Client: The target is the mycobacterial cell wall synthesis protein Wag31, with this sequence: MTAEDVRSTEFSKPPLGKRGYDKKSVDDFLALVARRLDGRGHLGPDDVRTIVFPKPPMFQRGYDEDEVDRLLDAVVATLER

The starting nanobody is: QVQLQESGGGLVQAGGSLRLSCAASGRTSLILNNGWYRQAPGKEREFVATINSGGSTYYADSVKGRFTISRDNAKNTVYLQMNSLKPEDTAVYYCAAAAYVFRPGSTNEELYTYWGQGTQVTVSS

Here is the predicted structure of the unmutated complex.
Amino acid sequence: MTAEDVRSTEFSKPPLGKRGYDKKSVDDFLALVARRLDGRGHLGPDDVRTIVFPKPPMFQRGYDEDEVDRLLDAVVATLER
Amino acid sequence: QVQLQESGGGLVQAGGSLRLSCAASGRTSLILNNGWYRQAPGKEREFVATINSGGSTYYADSVKGRFTISRDNAKNTVYLQMNSLKPEDTAVYYCAAAAYVFRPGSTNEELYTYWGQGTQVTVSS
């Protein structure tokens, strides 16, 4: 998993009836992840493992939770190597 | 989308108290973690205290028992009550916020997305 892989990832909308994760919150965190994957900063696997995102504002749909979670699982695996 | 403004800094004698405020504006409902950091002249910025939306707090050892972080959600304001101040507490104090929850006890300032401009606290002997 590289920083370019993270920056280029596009997430689907969540399934009908689900709001997903807030886009800004996810984007803010993935910027930290990409920086770390470029060899900068101090973000660790425990930081990634324990992050919790809010739901988006009312009348907005966020990112699909499963897709975000799978990306973050891959980041944890990369950081632990 | 979130702006933070500190207030309440100033000059105080050792042993005194100050209460810092951090007013948030913009999309404040997204704020799930708040923190205070400080930077003394010639030193790196250091962690002071953090509070999450669930009310869990964590403090640097150097301020534990003297400083208290609290949050008033109705006013979108975070406070740092500073008691028994020492000259070593002299610094610019920054408030910080993040739109996600991270583990209690994390002091990694990189996790905070939003930062205030700082307020000077000077403790004279």

Where do they meet?

Consultant: The site spans helical target residues such as S25, D28, F29, R35 and D47, and loops that include G41 to L43 and I51 to P57. The binder reaches it mainly through CDR3, with some contact from CDR1. Numbering runs sequentially along each chain, without an antibody scheme. Both the structures and the changes in binding are computed, not measured.

Client: What does L111Y do? This CDR3 leucine only grazes target F29, L32, L43 and D47.

Consultant: It is predicted to be neutral. The tyrosine rests against target L32 and L43 and hydrogen-bonds to D47, for no evident gain. The starting design remains the parent, the best so far, on which each substitution is made.

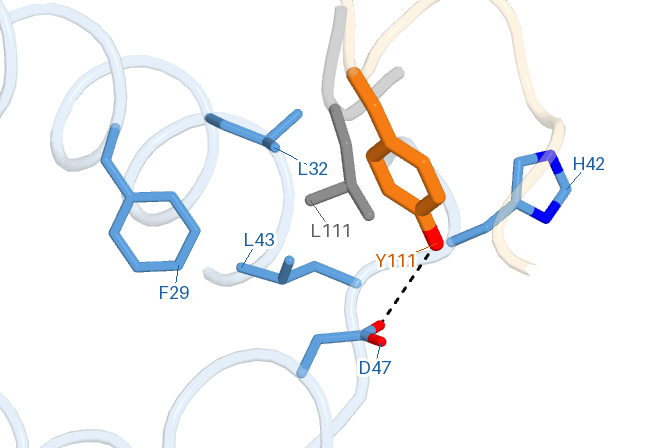
L111Y near target F29, L32, L43 and D47, with the old side chain gray, the new one orange and target residues blue. Each close-up shows one of several predicted models, with close polar atoms joined by dashes; the text follows the consensus of the predictions, so the two can differ.

Client: And Y100F? That CDR3 tyrosine lies against target F29, I51 and F53.

Consultant: It is expected to hurt. No reliable structure emerges, but only the hydroxyl is removed, which suggests that this group contributes.

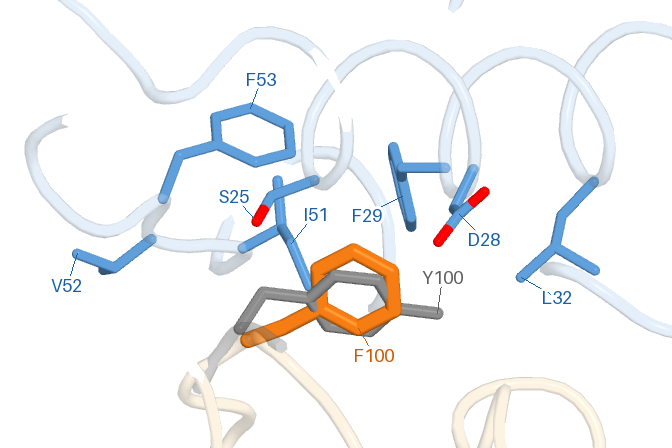
Y100F beside target D28, F29, I51 and F53.

Client: What about Y114F, where the tyrosine lightly brushes target K24 and D28?

Consultant: The predicted effect is negative. The hydroxyl may serve these charged neighbors, though the modelled complex is too uncertain to tell.

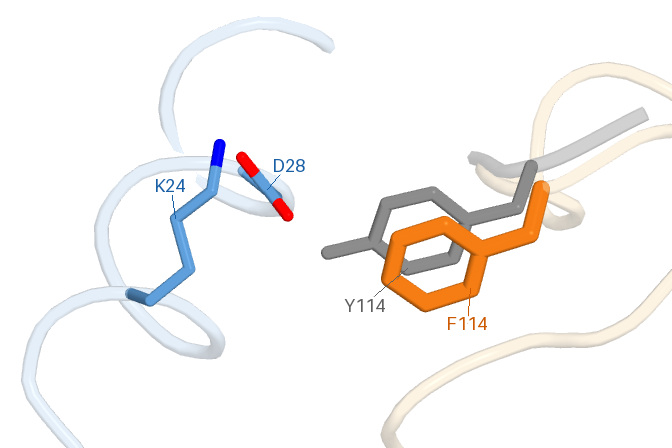
Y114F with target K24 and D28.

Client: Binder T113 sits against target D28. How does T113K fare?

Consultant: It is predicted to be tolerated, without gain. The lysine forms a salt bridge with D28 but approaches target K24, so attraction and repulsion may cancel. Binder A99 also loses its packing against target S25.

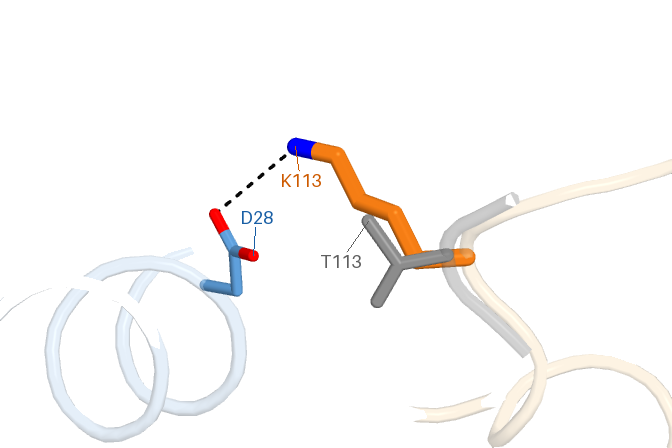
T113K next to target D28.

Client: Binder E110 forms a salt bridge with target R35, contacts G41 and H42, and hydrogen-bonds to the H42 backbone. What of E110N?

Consultant: It comes out behind in the prediction. Its contacts cannot be placed reliably, but a shorter, uncharged side chain plausibly struggles to keep those interactions.

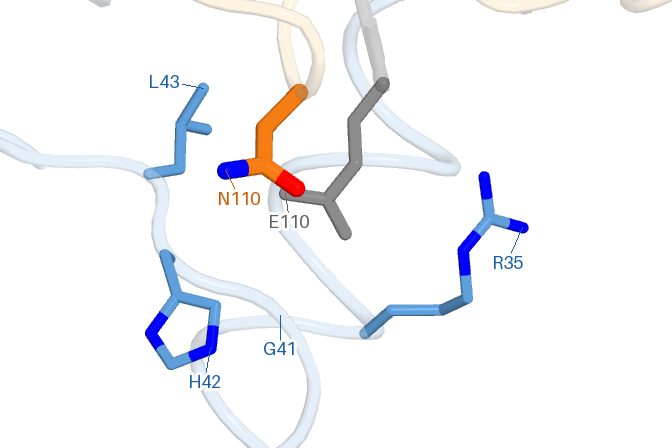
E110N among target R35, G41, H42 and L43.

Client: And F102W, at a CDR3 position that hardly reaches target I51?

Consultant: The predicted effect is neutral. The larger ring does settle against I51, but that extra contact seems to count for little.

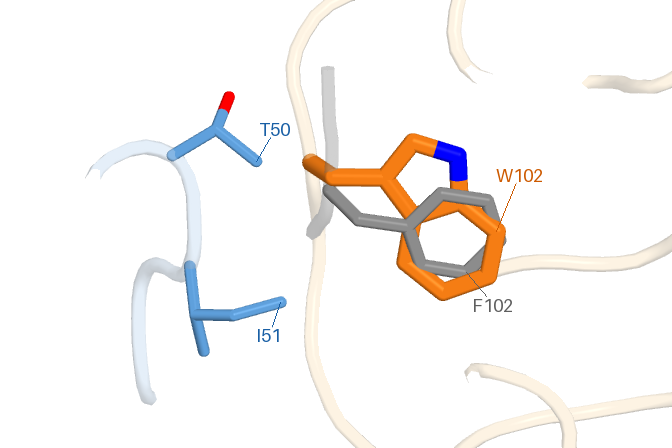
F102W alongside target T50 and I51.

Client: What happens with Y100R, replacing the ring that meets target F29, I51 and F53?

Consultant: It is predicted to be severely damaging. There is no dependable structure, but the likely cost is trading an aromatic ring for a charge on a hydrophobic patch.

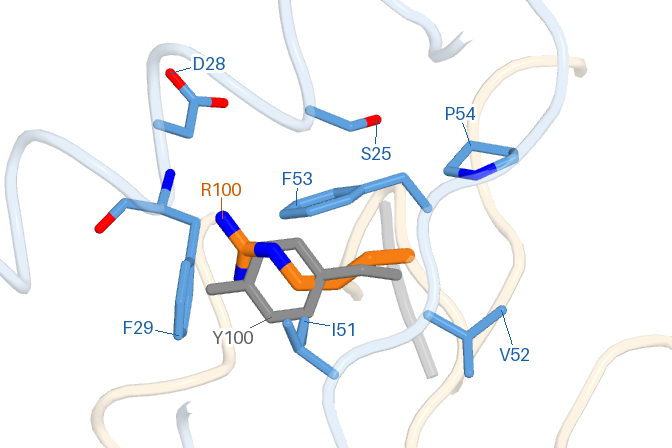
Y100R near target F29, I51 and F53.

Client: Binder R103 leans on target T50. Does R103K matter?

Consultant: It is predicted to be neutral. Lysine keeps that contact, so either long, positive side chain appears to serve.

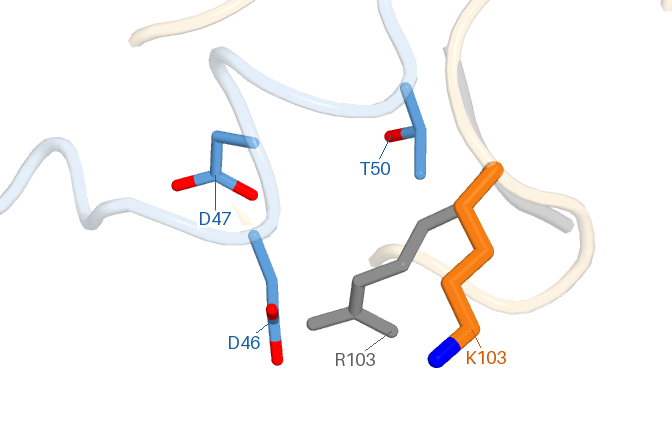
R103K with target D46, D47 and T50.

Client: What about V101L? This CDR3 valine shares a backbone-to-backbone hydrogen bond with target V52.

Consultant: It comes out far ahead in the prediction and becomes the parent. Leucine keeps the hydrogen bond and adds packing against V52, while binder Y100 gains contact with target D28. The longer side chain probably buries hydrophobic surface that valine cannot reach, where the backbones are already paired.

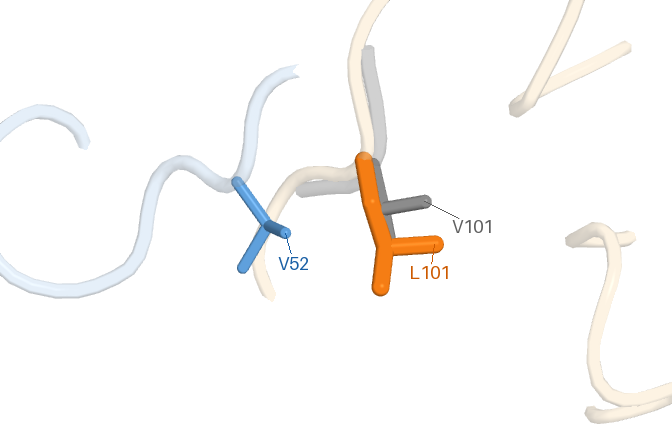
V101L beside target V52.

Client: With L101 in place, binder Y100 touches target D28, F29, I51 and F53. How does Y100F do here?

Consultant: It is expected to hurt badly. Phenylalanine retains the three hydrophobic contacts but loses D28, which suggests that the hydroxyl matters at the polar edge of the patch.

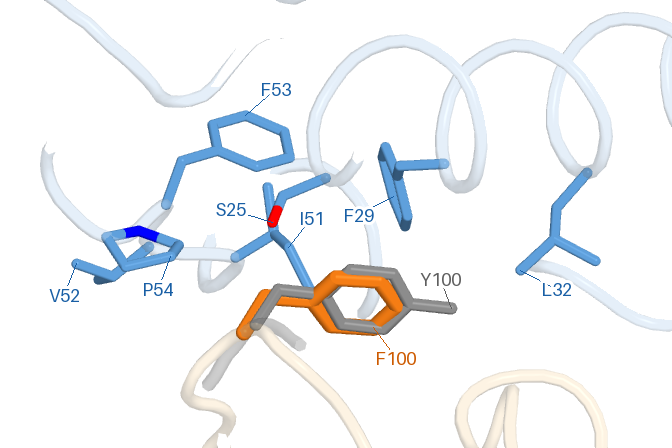
Y100F among target S25, F29, I51 and F53.

Client: And Y100T, replacing the tyrosine that makes those same contacts?

Consultant: The predicted effect is strongly negative. The geometry is unresolved, but threonine is probably too short to cover the patch or put its hydroxyl where tyrosine does.

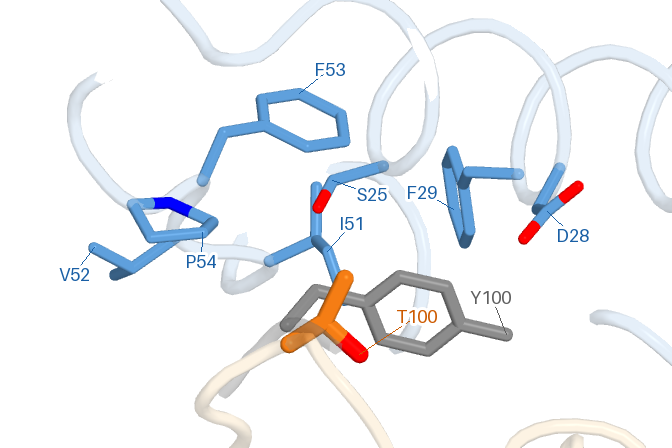
Y100T with target D28, F29, I51 and F53.

Client: Binder E110 still pairs with target R35 and meets G41 and H42. What does E110Q do?

Consultant: It is predicted to be highly deleterious. Glutamine touches G41 and hydrogen-bonds to H42, but the salt bridge disappears, as does the contact between binder Y100 and target D28. Since the two side chains are similar in size, the lost charge is the likely cause.

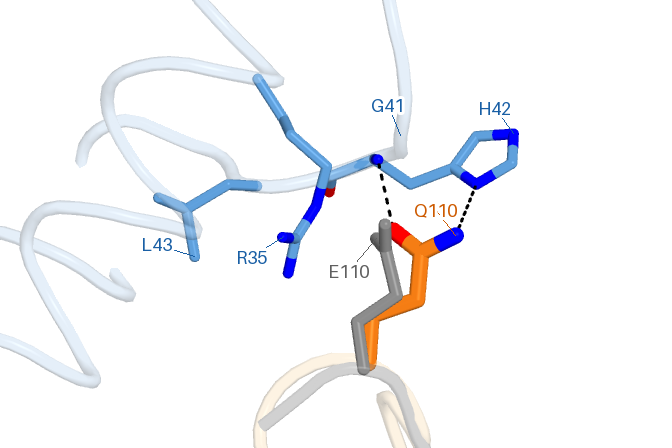
E110Q near target R35, G41 and H42.

Client: How about E110Y, replacing that same partner of target R35?

Consultant: It comes out behind in the prediction. Tyrosine hydrogen-bonds to the backbone of target L32, R36 and R40 and lies against L32, G41 and L43, while nearby binder residues gain contacts too. Apparently these do not make up for the carboxylate.

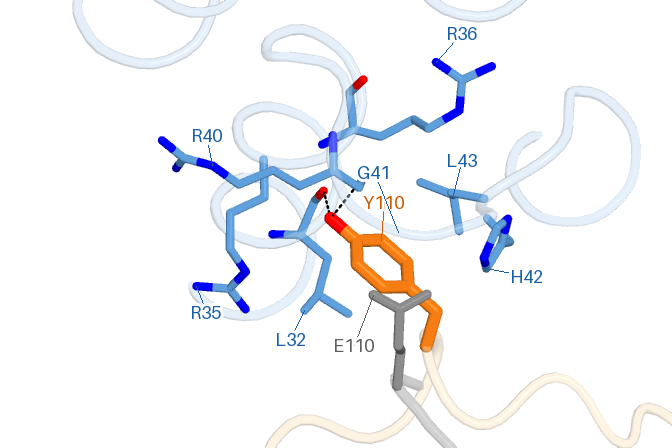
E110Y amid target L32, R35, R36, R40, G41 and L43.

Client: And Y100R on this parent, where the tyrosine reaches target D28 as well as the hydrophobic patch?

Consultant: It is again expected to hurt greatly, with no trustworthy structure to inspect. Any attraction to D28 presumably fails to repay the loss of the ring.

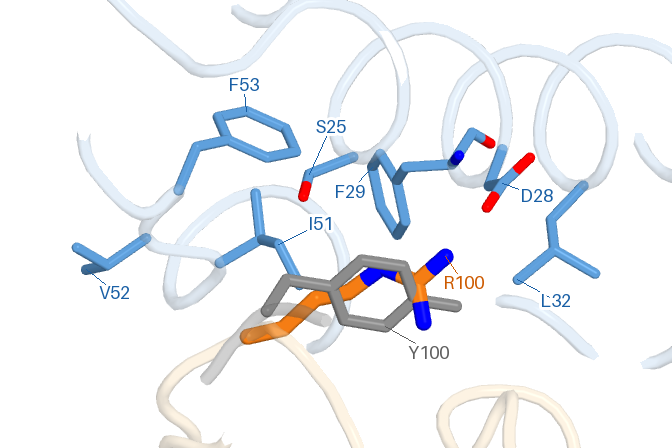
Y100R beside target D28, F29, I51 and F53.

Client: S106 in CDR3 just skims target D47. What about S106K?

Consultant: It is predicted to be neutral and is not carried forward. Lysine forms salt bridges with target D46 and D47, but the cost of shedding water and fixing a flexible side chain may offset them.

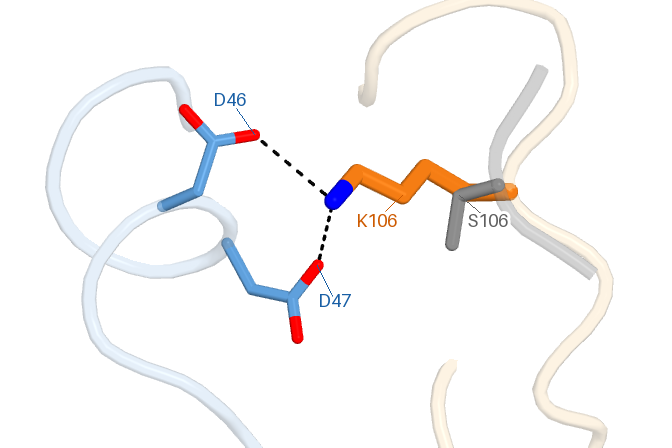
S106K with target D46 and D47.

Client: In CDR1, the parent's R27 forms a salt bridge with target D22. How does R27Y fare?

Consultant: It is predicted to be beneficial and joins V101L in the parent. Tyrosine gives up the salt bridge and rests against target K24, while binder T113 picks up packing against target D28. The ring may suit the lysine's hydrocarbon stem, and removing a positive charge near K24 may also help.

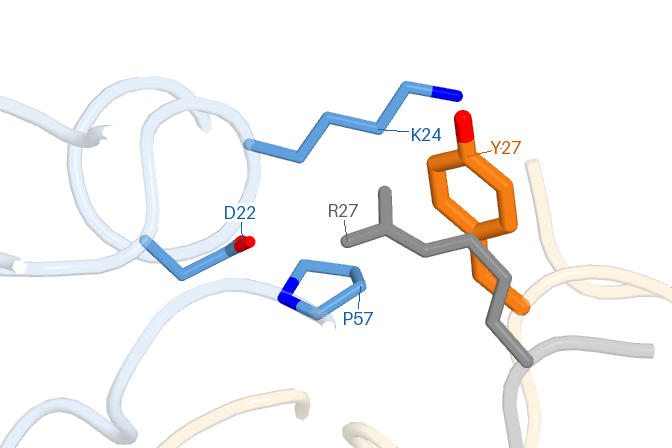
R27Y near target D22, K24 and P57.

Client: And A99L? This CDR3 alanine touches target S25 and hydrogen-bonds to it through its own backbone.

Consultant: It is predicted to be advantageous, so this design becomes the parent. Leucine preserves both interactions and also reaches target K24. In CDR1, Y27 gains a hydrogen bond to target D22 and L30 meets target P57, so the added bulk may both fill space and help seat that loop.

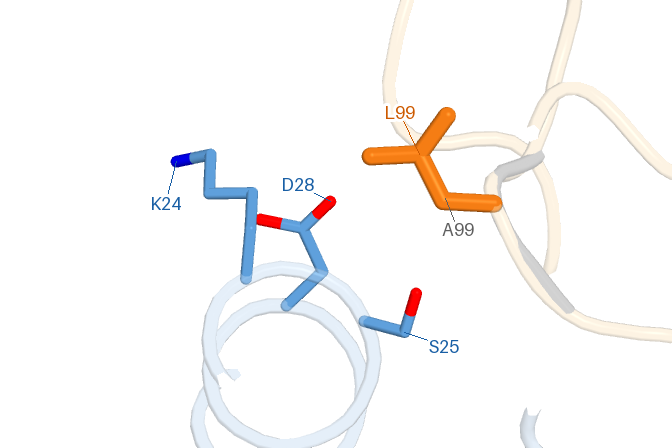
A99L alongside target K24, S25 and D28.

Client: Binder N108 hydrogen-bonds to target D47. What does N108H do?

Consultant: It comes out level in the prediction, and the parent stands. Histidine exchanges that bond for contact with target H42, seemingly an even trade.

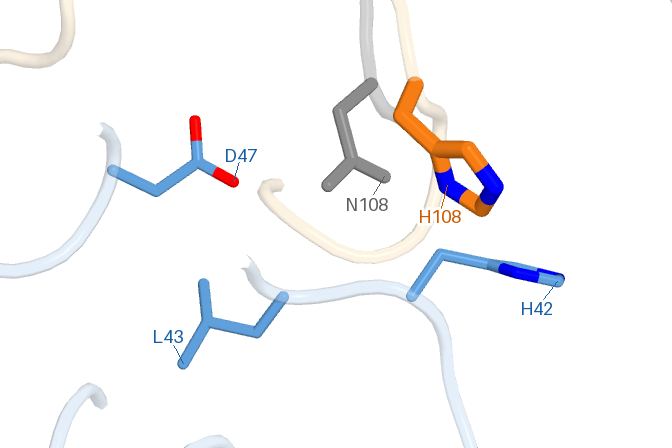
N108H with target H42, L43 and D47.

Client: Which design is best overall?

Consultant: R27Y+A99L+V101L, which comes out far ahead of the start in the prediction and has a confidently modelled interface. Its sequence is: QVQLQESGGGLVQAGGSLRLSCAASGYTSLILNNGWYRQAPGKEREFVATINSGGSTYYADSVKGRFTISRDNAKNTVYLQMNSLKPEDTAVYYCAAALYLFRPGSTNEELYTYWGQGTQVTVSS

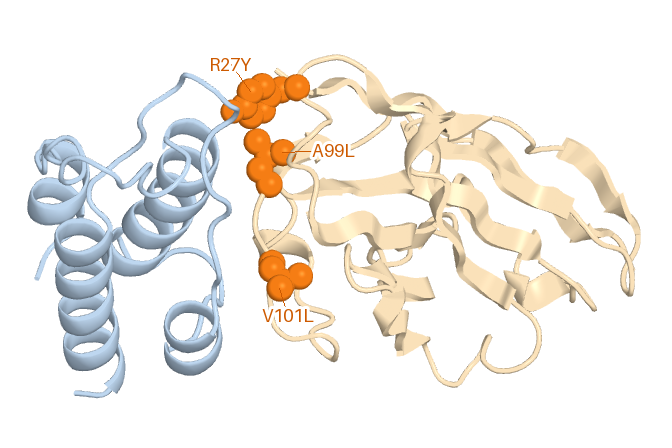
The whole final complex, with the target pale blue, the binder pale orange and the side chains of R27Y+A99L+V101L as orange spheres.

Client: What does this target want from a binder?

Consultant: The predictions favor tyrosine at binder position 100, covering target F29, I51 and F53 and reaching D28, and glutamate at 110, against the target's G41 to L43 loop. The final model shows E110 hydrogen-bonding to that loop's backbone without the R35 salt bridge, so its value may go beyond that one pairing. They also favor leucine at binder positions 99 and 101, adding packing against target K24 and V52 while keeping the backbone hydrogen bonds. Tyrosine is preferred at 27 and 114, which in the final model hydrogen-bond to target D22 and D28 respectively.

They argue against removing the hydroxyl from binder Y100 or Y114, putting a small or positive residue at 100, or neutralizing E110. Extra salt bridges from binder positions 106 and 113, or larger aromatic side chains at 102 and 111, bring no predicted gain in binding.